Interviewer: The target is an HTH marR-type domain-containing protein from Microbacterium: MSTSSVPPPGDQVYAGLQRTDLRRSMSRFVDWATDIRLRRQIMKDCSFPSDNLIEFLVVNHLAFNGPMRPVDLANALSQSKTNISKVLKRVEEIGLIDRRSTDDDGRGVLVVLTAHGAQVGARIVARVGHDIDSVFELWDEEDVETLQRLMARLVSDLDAASIVRGRIAR

The starting nanobody, numbered sequentially along its chain, is: QVKLEESGGGLVQAGGSLRLSCAASGRTFGIILMGWFRQTPGKERELVAAIYPEVNIPHYADSVKGRFTISRDNAKSTVYLQMNSLKPEDTAVYYCAAILRGAFRVYWGPGTQVTVSS

Structure prediction before any mutation:
Amino acid sequence: MSTSSVPPPGDQVYAGLQRTDLRRSMSRFVDWATDIRLRRQIMKDCSFPSDNLIEFLVVNHLAFNGPMRPVDLANALSQSKTNISKVLKRVEEIGLIDRRSTDDDGRGVLVVLTAHGAQVGARIVARVGHDIDSVFELWDEEDVETLQRLMARLVSDLDAASIVRGRIAR
Amino acid sequence: QVKLEESGGGLVQAGGSLRLSCAASGRTFGIILMGWFRQTPGKERELVAAIYPEVNIPHYADSVKGRFTISRDNAKSTVYLQMNSLKPEDTAVYYCAAILRGAFRVYWGPGTQVTVSS
């Protein structure tokens, strides 16, 4: 049975179906992006030097985003101050991160990758990039470019909306 | 896309100096890390020195601290590696690398050979 048994003449049913499909696709993308099993596979394939997921995510965030304050890492990883402090100590002990003072007031602290941490981080970046490239391998380049433009617009509109600002509160 | 080109490699005697340059061109907006890796045959590339351009924080492998200095010229999107007191153990192909925020890719230069004779 098609959708034509109920809807009025015209196009409103198709618009509603398209929005429902978009919501479903967005949900599935979020599920994929946050899948713990995917992250553990990446840890294994990159020979990450521990089996602790949160330690991996610290290095992952620093590799993709650059230096971060400890509070910003805690927020990004949904960890308490106490938990992030323990994790950072462990990651520092295995030689992957260091702490540096900022120039501004000497009291600001940034977590940075060490030389060894940057080497591990480069492996993570390359592995994630390879996976993404392989997803688009059979796509027309025009379609990839269109997706890039539409995703950039979507992110911009989300950043402008109070919902995104409320959720990404500093 | 970012393109990296190294220069300055060559042959030098132990105790000598070389200066490597890496010029970045193309979409250089958002570079969060630039640096130098080196590779000897049969080994994984190892990081030698890196700099976080936004905060101007350099990092060095322990084996080169005090001998190598990384610096940048953001106006030219260029990173330099001054290598002093070179040792035969520093012999390797040196690769410039960059990571851009959110790019999910390590950009590599083609590499430049550094050979330190005893």
């Amino acid at each position: 049975m098609s959708t034509s048994s109920v809807p009025p003449p015209g196009d409103q049913v198709y618009a509603g179906l398209q929005r429902t499909d978009l919501r479903r696709s967005m949900s599935r993308f979020v599920d994929w992006a946050t899948d713990i099993r995917l992250r553990r596979q990446i840890m294994k394939d990159c020979s990450f030097p521990s089996d602790n997921l949160i330690e991996f995510l610290v290095v992952n965030h620093l590799a993709f985003n650059g230096p971060m304050r400890p509070v910003d890492l805690a927020n990004a990883l949904s960890q308490s101050k106490t938990n992030i402090s323990k994790v950072l100590k462990r990651v520092e002990e295995i030689g992957l991160i260091d702490r540096r003072s900022t120039d501004d007031d000497g009291r600001g602290v940034l977590v940075v990758l060490t030389a060894h941490g940057a080497q591990v981080g480069a492996r993570i970046v390359a592995r994630v990039g390879h996976d993404i490239d392989s997803v688009f391998e059979l796509w027309d380049e025009e379609d990839v470019e269109t997706l890039q433009r539409l995703m950039a617009r979507l992110v911009s509109d989300l950043d402008a909306a109070s919902i995104v600002r409320g959720r990404i509160a500093r | 896309q970012v393109k990296l080109e190294e220069s300055g490699g060559g042959l030098v005697q132990a105790g000598g100096s070389l200066r490597l340059s890496c010029a970045a061109s193309g979409r250089t907006f958002g570079i969060i890390l630039m640096g130098w890796f080196r590779q000897t045959p049969g080994k994984e590339r190892e990081l030698v020195a890196a700099i976080y351009p936004e905060v101007n924080i350099p990092h060095y492998a322990d084996s080169v601290k005090g001998r190598f200095t990384i610096s940048r010229d953001n106006a030219k999107s260029t990173v330099y590696l001054q290598m002093n007191s070179l040792k035969p153990e520093d012999t390797a192909v040196y690769y410039c690398a960059a990571i851009l925020r959110g790019a999910f890719r390590v950009y590599w230069g083609p590499g430049t050979q550094v050979t330190v004779s005893s």

Designer: Every structure and binding outcome here is computed rather than measured.

Interviewer: Is I99M/R105K predicted to match, exceed or fall short of the starting design's binding?

Designer: Exceed it, so it becomes the incumbent. In CDR3, Ile99 only grazes target Ala63, Ala122 and Val125, whereas flexible Met99 settles against both alanines. Lys105 gives up arginine's salt bridge to target Asp133. Better nonpolar packing may outweigh that loss, but neither change is tested alone.

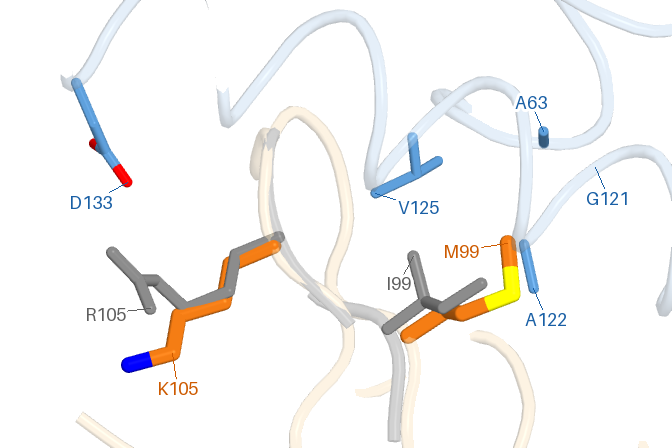
I99M/R105K near target Ala63, Ala122, Val125 and Asp133, with old side chains gray, new ones orange and target residues blue. Here and below, any dashes link polar atoms that lie close in one sampled model; a bond that most other predictions lack is treated as absent in the text.

Interviewer: True or false: F104K/K105R costs predicted binding.

Designer: True, a great deal, and no reliable pose emerges. Phe104 in CDR3 lies against target Phe64 and Val128, a greasy patch that probably suits a charged lysine poorly. Arg105 merely restores the starting residue, though the changes aren't separated here.

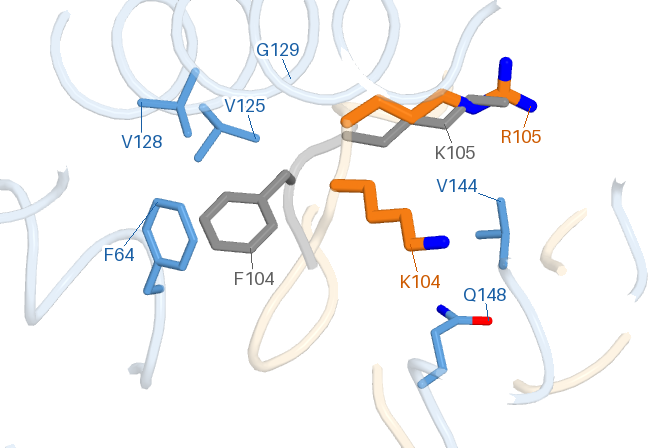
F104K/K105R with target Phe64, Val125, Val128 and Gly129.

Interviewer: Is I32Y a predicted upgrade over the incumbent?

Designer: No, a steep downgrade. Ile32 in CDR1 rests on the target loop at Asn65 and Gly66. The variant has no dependable placement, perhaps because tyrosine's ring is too bulky so near the target's backbone.

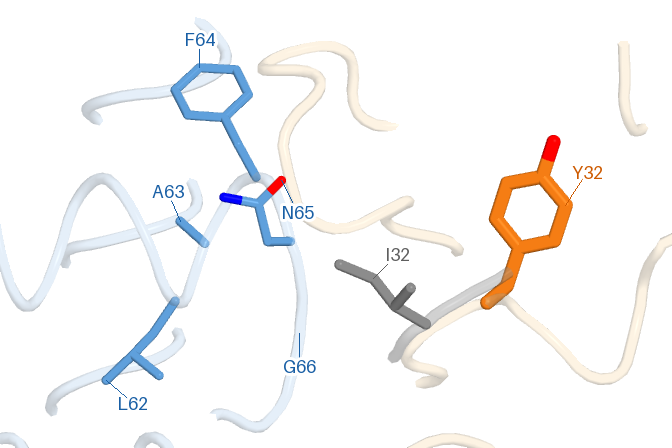
I32Y laid onto the earlier pose, beside target Phe64, Asn65 and Gly66.

Interviewer: What does A103E do to the complex's modelled strength?

Designer: Strengthens it, giving a new incumbent. Ala103 in CDR3 brushes target Phe64 and Val125, and Glu103 brushes only Phe64. The binder's Met99 gains packing on target Val125, while its His59 loses a hydrogen bond to target Leu113. These contacts don't clearly explain the gain.

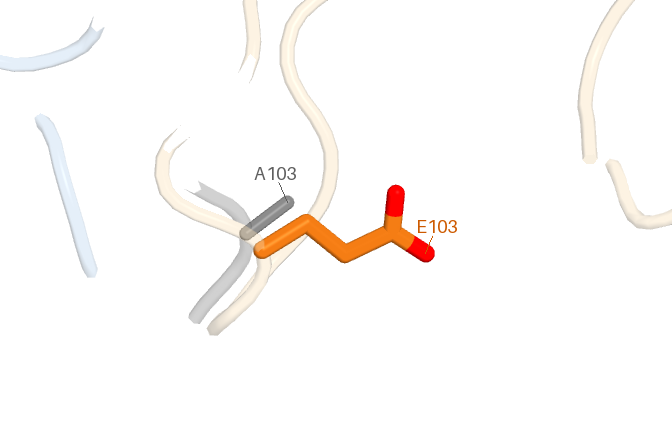
A103E, with no target residue close enough to draw.

Interviewer: With Glu103 in place, does I32Y retain, exceed or fall short of the incumbent's predicted binding?

Designer: It falls far short again. Isoleucine's fit against target Asn65 and Gly66 gives way to no trustworthy pose, so the difficulty seems independent of the change at binder position 103.

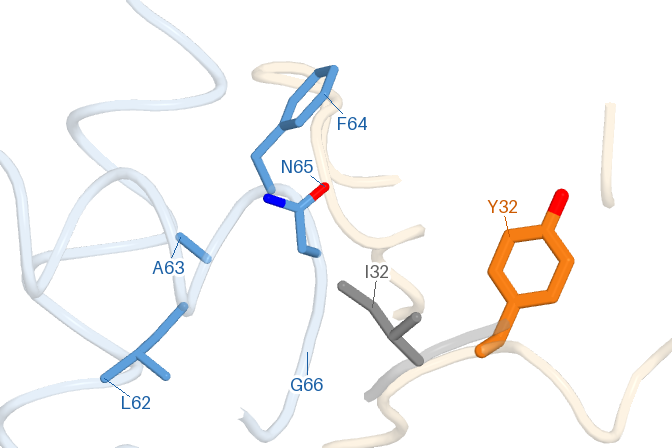
I32Y overlaid on the earlier pose, near target Phe64, Asn65 and Gly66.

Interviewer: True or false: I57P/F104V is expected to lose binding.

Designer: True, heavily, and the docking becomes uncertain. Ile57 in CDR2 contacts target Arg100 and Val112, while Phe104 covers target Phe64, Val128 and Ile132. Proline could distort CDR2, and valine may be too short for that patch. Either could be responsible.

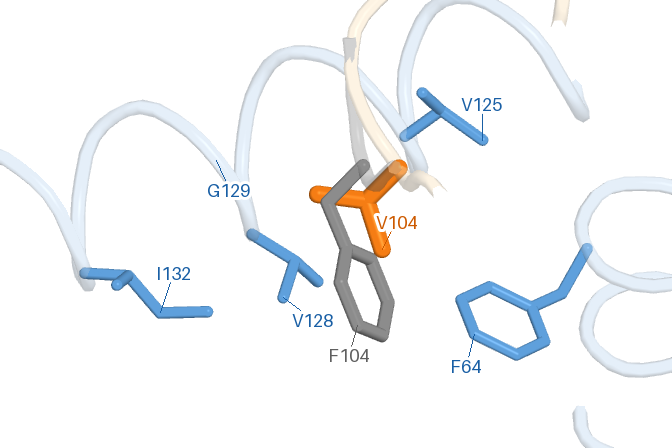
F104V placed on the earlier pose, with target Phe64, Val128 and Ile132.

Interviewer: Is L33R/F104L an upgrade in the predictions?

Designer: No, a severe downgrade with no convincing pose. Leu33 in CDR1 hardly reaches target Ala118, and arginine puts a charge in its place. Leu104 stays hydrophobic but lacks the flat ring that meets target Phe64, Val128 and Ile132. The blame can't be divided.

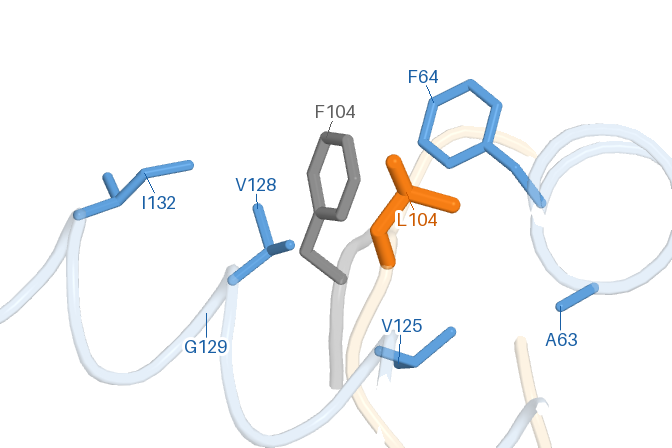
F104L laid onto the earlier pose, among target Phe64, Val128 and Ile132.

Interviewer: What does V106M do to predicted strength?

Designer: Weakens it. Both side chains at this CDR3 position pack against the target helix at Ala122 and Val125. The binder's Phe37 gains contact with Ala122, but its Met99 loses Val125 and its His59 loses packing on target Asp98. The longer side chain may crowd a surface that Met99 shares.

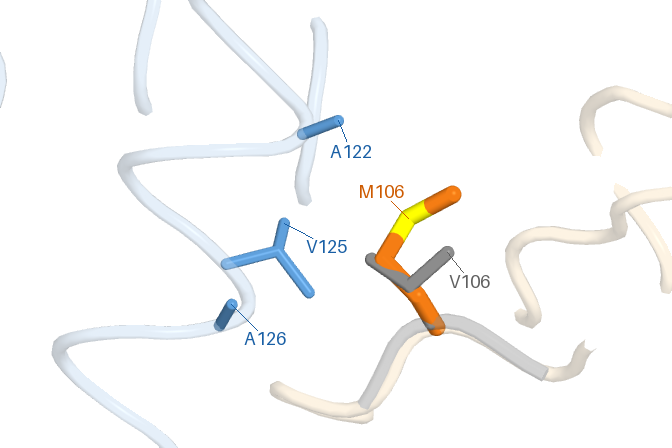
V106M beside target Ala122, Val125 and Ala126.

Interviewer: Does M34V/V55L match, beat or trail the incumbent's computed binding?

Designer: It roughly matches it, so the incumbent stays. Position 34 in CDR1 makes no lasting target contact either way. In CDR2, Leu55 presses on target Pro67 and Leu110, which valine only skims. That may be offset by packing lost elsewhere, including binder Ile32 on target Asn65 and binder Tyr52 on target Leu113.

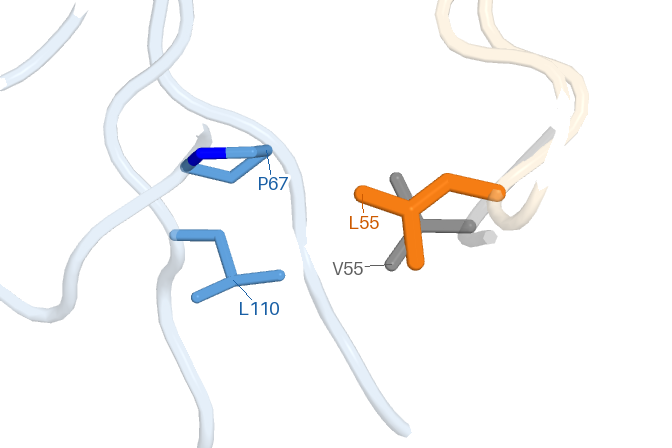
V55L with target Pro67 and Leu110.

Interviewer: True or false: F104W/V106T sacrifices predicted binding.

Designer: True, by a wide margin. Trp104 keeps phenylalanine's partners and adds target Asn60 and Val125, but the more polar Thr106 loosens against target Ala122 and Val125. The binder's His59 and Met99 also lose packing. An oversized ring or a hydroxyl on a nonpolar surface could each be at fault.

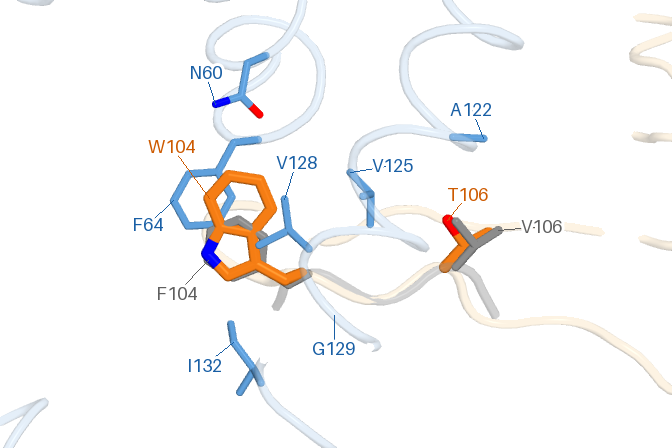
F104W/V106T with target Asn60, Phe64, Ala122, Val125, Val128 and Ile132.

Interviewer: Is Y52A a modelled upgrade?

Designer: No, a major downgrade, without a credible pose. Tyr52 in CDR2 lies against target Pro67, Val112 and Leu113, and hydrogen-bonds to Leu113's backbone. Alanine has neither ring nor hydroxyl, which presumably removes an anchor.

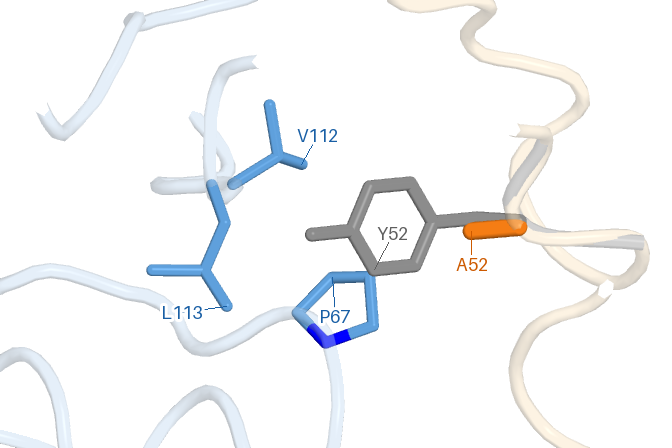
Y52A set onto the earlier pose, facing target Pro67, Val112 and Leu113.

Interviewer: What does M99F/K105E do to the complex's expected strength?

Designer: Weakens it. Phe99 keeps methionine's contacts with target Ala122 and Val125 and adds Ala63 and Gly121, and binder His59 regains its bond to target Leu113. Glu105, like lysine, only brushes Val125. The contacts don't account for the decline, though ring bulk or the reversed charge might.

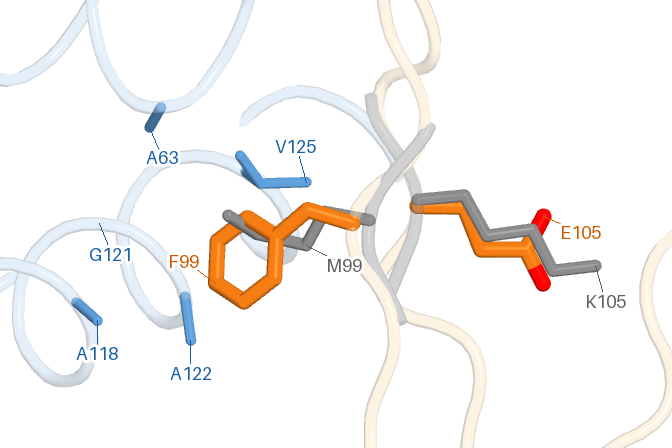
M99F/K105E near target Ala63, Gly121, Ala122 and Val125.

Interviewer: Does Y52M keep, surpass or fall below the incumbent's predicted binding?

Designer: It falls far below, and the pose is unresolved. Methionine offers hydrophobic bulk for target Pro67 and Val112, but cannot reproduce tyrosine's bond to the backbone of target Leu113. Greasiness alone appears insufficient.

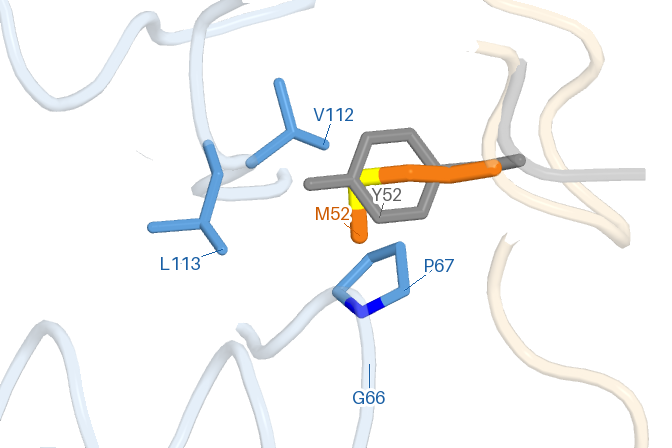
Y52M overlaid on the earlier pose, with target Pro67, Val112 and Leu113.

Interviewer: True or false: Y52R gives up computed binding.

Designer: True, a lot, again with no settled pose. Arginine can donate hydrogen bonds, but brings charge and flexibility to the nonpolar surface of target Pro67 and Val112. Together with alanine and methionine, this suggests the site needs tyrosine's pairing of a rigid ring and a hydroxyl.

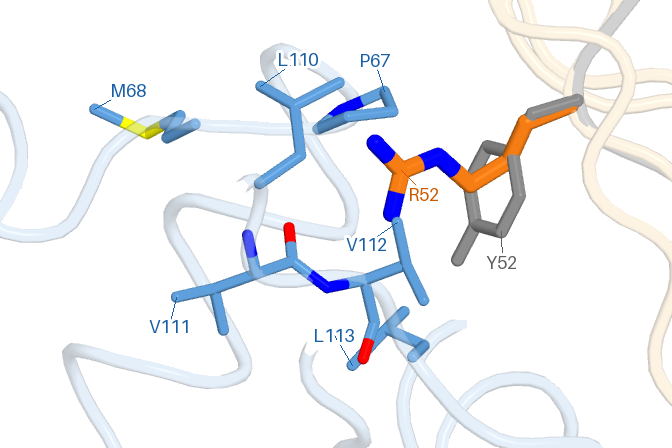
Y52R laid onto the earlier pose, near target Pro67, Leu110, Val112 and Leu113.

Interviewer: Is G102V an upgrade for predicted binding?

Designer: No, a sharp downgrade, with no reliable placement. Gly102 in CDR3 makes a backbone-to-backbone hydrogen bond with target Phe64. Glycine permits close approaches and tight turns, and branched valine probably obstructs one or the other.

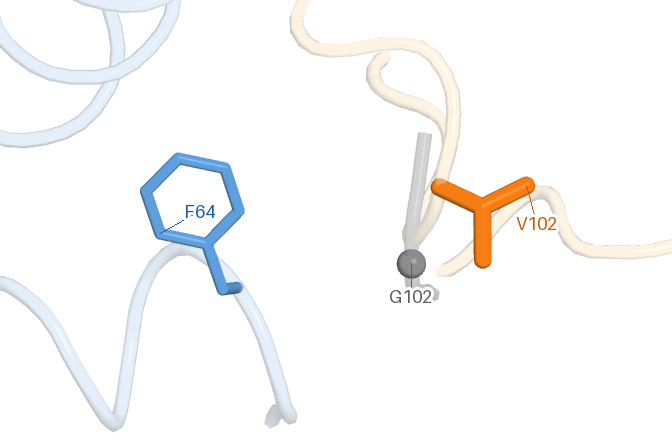
G102V beside target Phe64.

Interviewer: What does I32K/M99Y do to modelled strength?

Designer: Weakens it greatly, leaving the pose uncertain. Lysine puts a charge where Ile32 meets target Asn65 and Gly66, and tyrosine puts a polar-tipped ring where Met99 meets target Ala122 and Val125. Both disturb nonpolar side-chain packing, and either may be the cause.

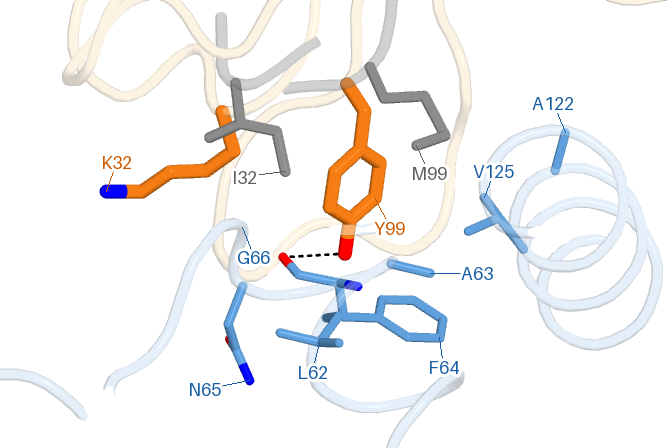
I32K/M99Y with target Asn65, Gly66, Ala122 and Val125.

Interviewer: Does P58T retain, exceed or fall short of the incumbent's predicted binding?

Designer: It exceeds it and becomes the incumbent. Pro58 in CDR2 has only a glancing contact with target Arg100, while Thr58 hydrogen-bonds to it through the backbone. The starting design makes that bond with proline, so threonine may simply let the backbone settle more favorably. The gain comes despite binder Tyr52 and His59 losing some packing.

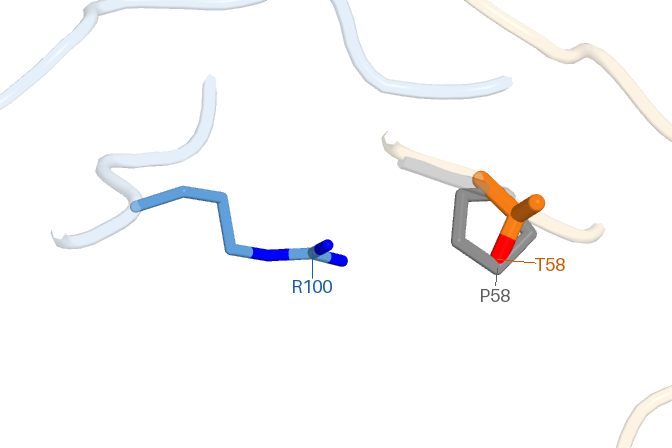
P58T next to target Arg100.

Interviewer: Which design is best overall?

Designer: The one carrying P58T/I99M/A103E/R105K, predicted to bind far better than the start, with a confidently modelled interface: QVKLEESGGGLVQAGGSLRLSCAASGRTFGIILMGWFRQTPGKERELVAAIYPEVNITHYADSVKGRFTISRDNAKSTVYLQMNSLKPEDTAVYYCAAMLRGEFKVYWGPGTQVTVSS

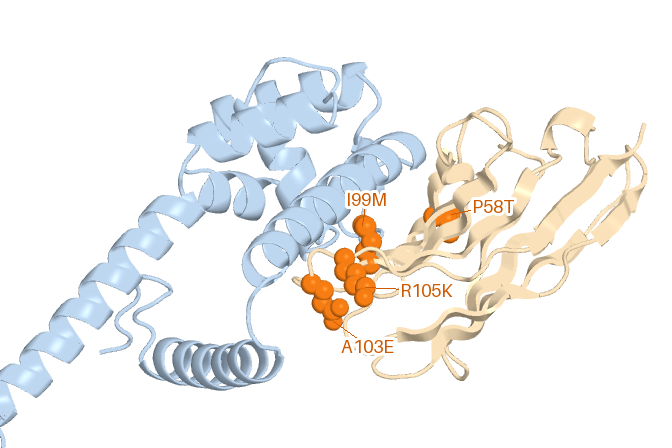
The whole final complex, target pale blue and binder pale orange, with side chains that differ from the start as orange spheres.

Interviewer: What does this target want from a binder?

Designer: The predictions favor well-fitted nonpolar side chains backed by hydrogen bonds to the target's backbone. In CDR3, that means Phe104 on target Phe64, Val128 and Ile132, with flexible Met99 and compact Val106 sharing target Ala122 and Val125. Gly102 and Arg101 bond to the backbone of target Phe64 and Asn65, respectively. Glutamate is favored at binder position 103, for unclear reasons.

In CDR1, they favor Ile32 against target Asn65 and Gly66. In CDR2, they favor Tyr52 on target Pro67 and Val112 with its bond to Leu113, Ile57 and Thr58 at target Arg100, and His59 at target Asp98. The framework's Glu44 pairs with target Arg123 and its Leu47 lies along the helix at Ala115, Ala118 and Gln119, though neither is varied.

The predictions argue against replacing Tyr52 or Gly102, putting tyrosine at 32, or lengthening Val106. Every design that replaces Phe104 also fares badly, though always alongside another change. Avoid adding bulk just to add contacts, since larger rings at 99 and 104 touch more of the target in designs predicted to bind less well.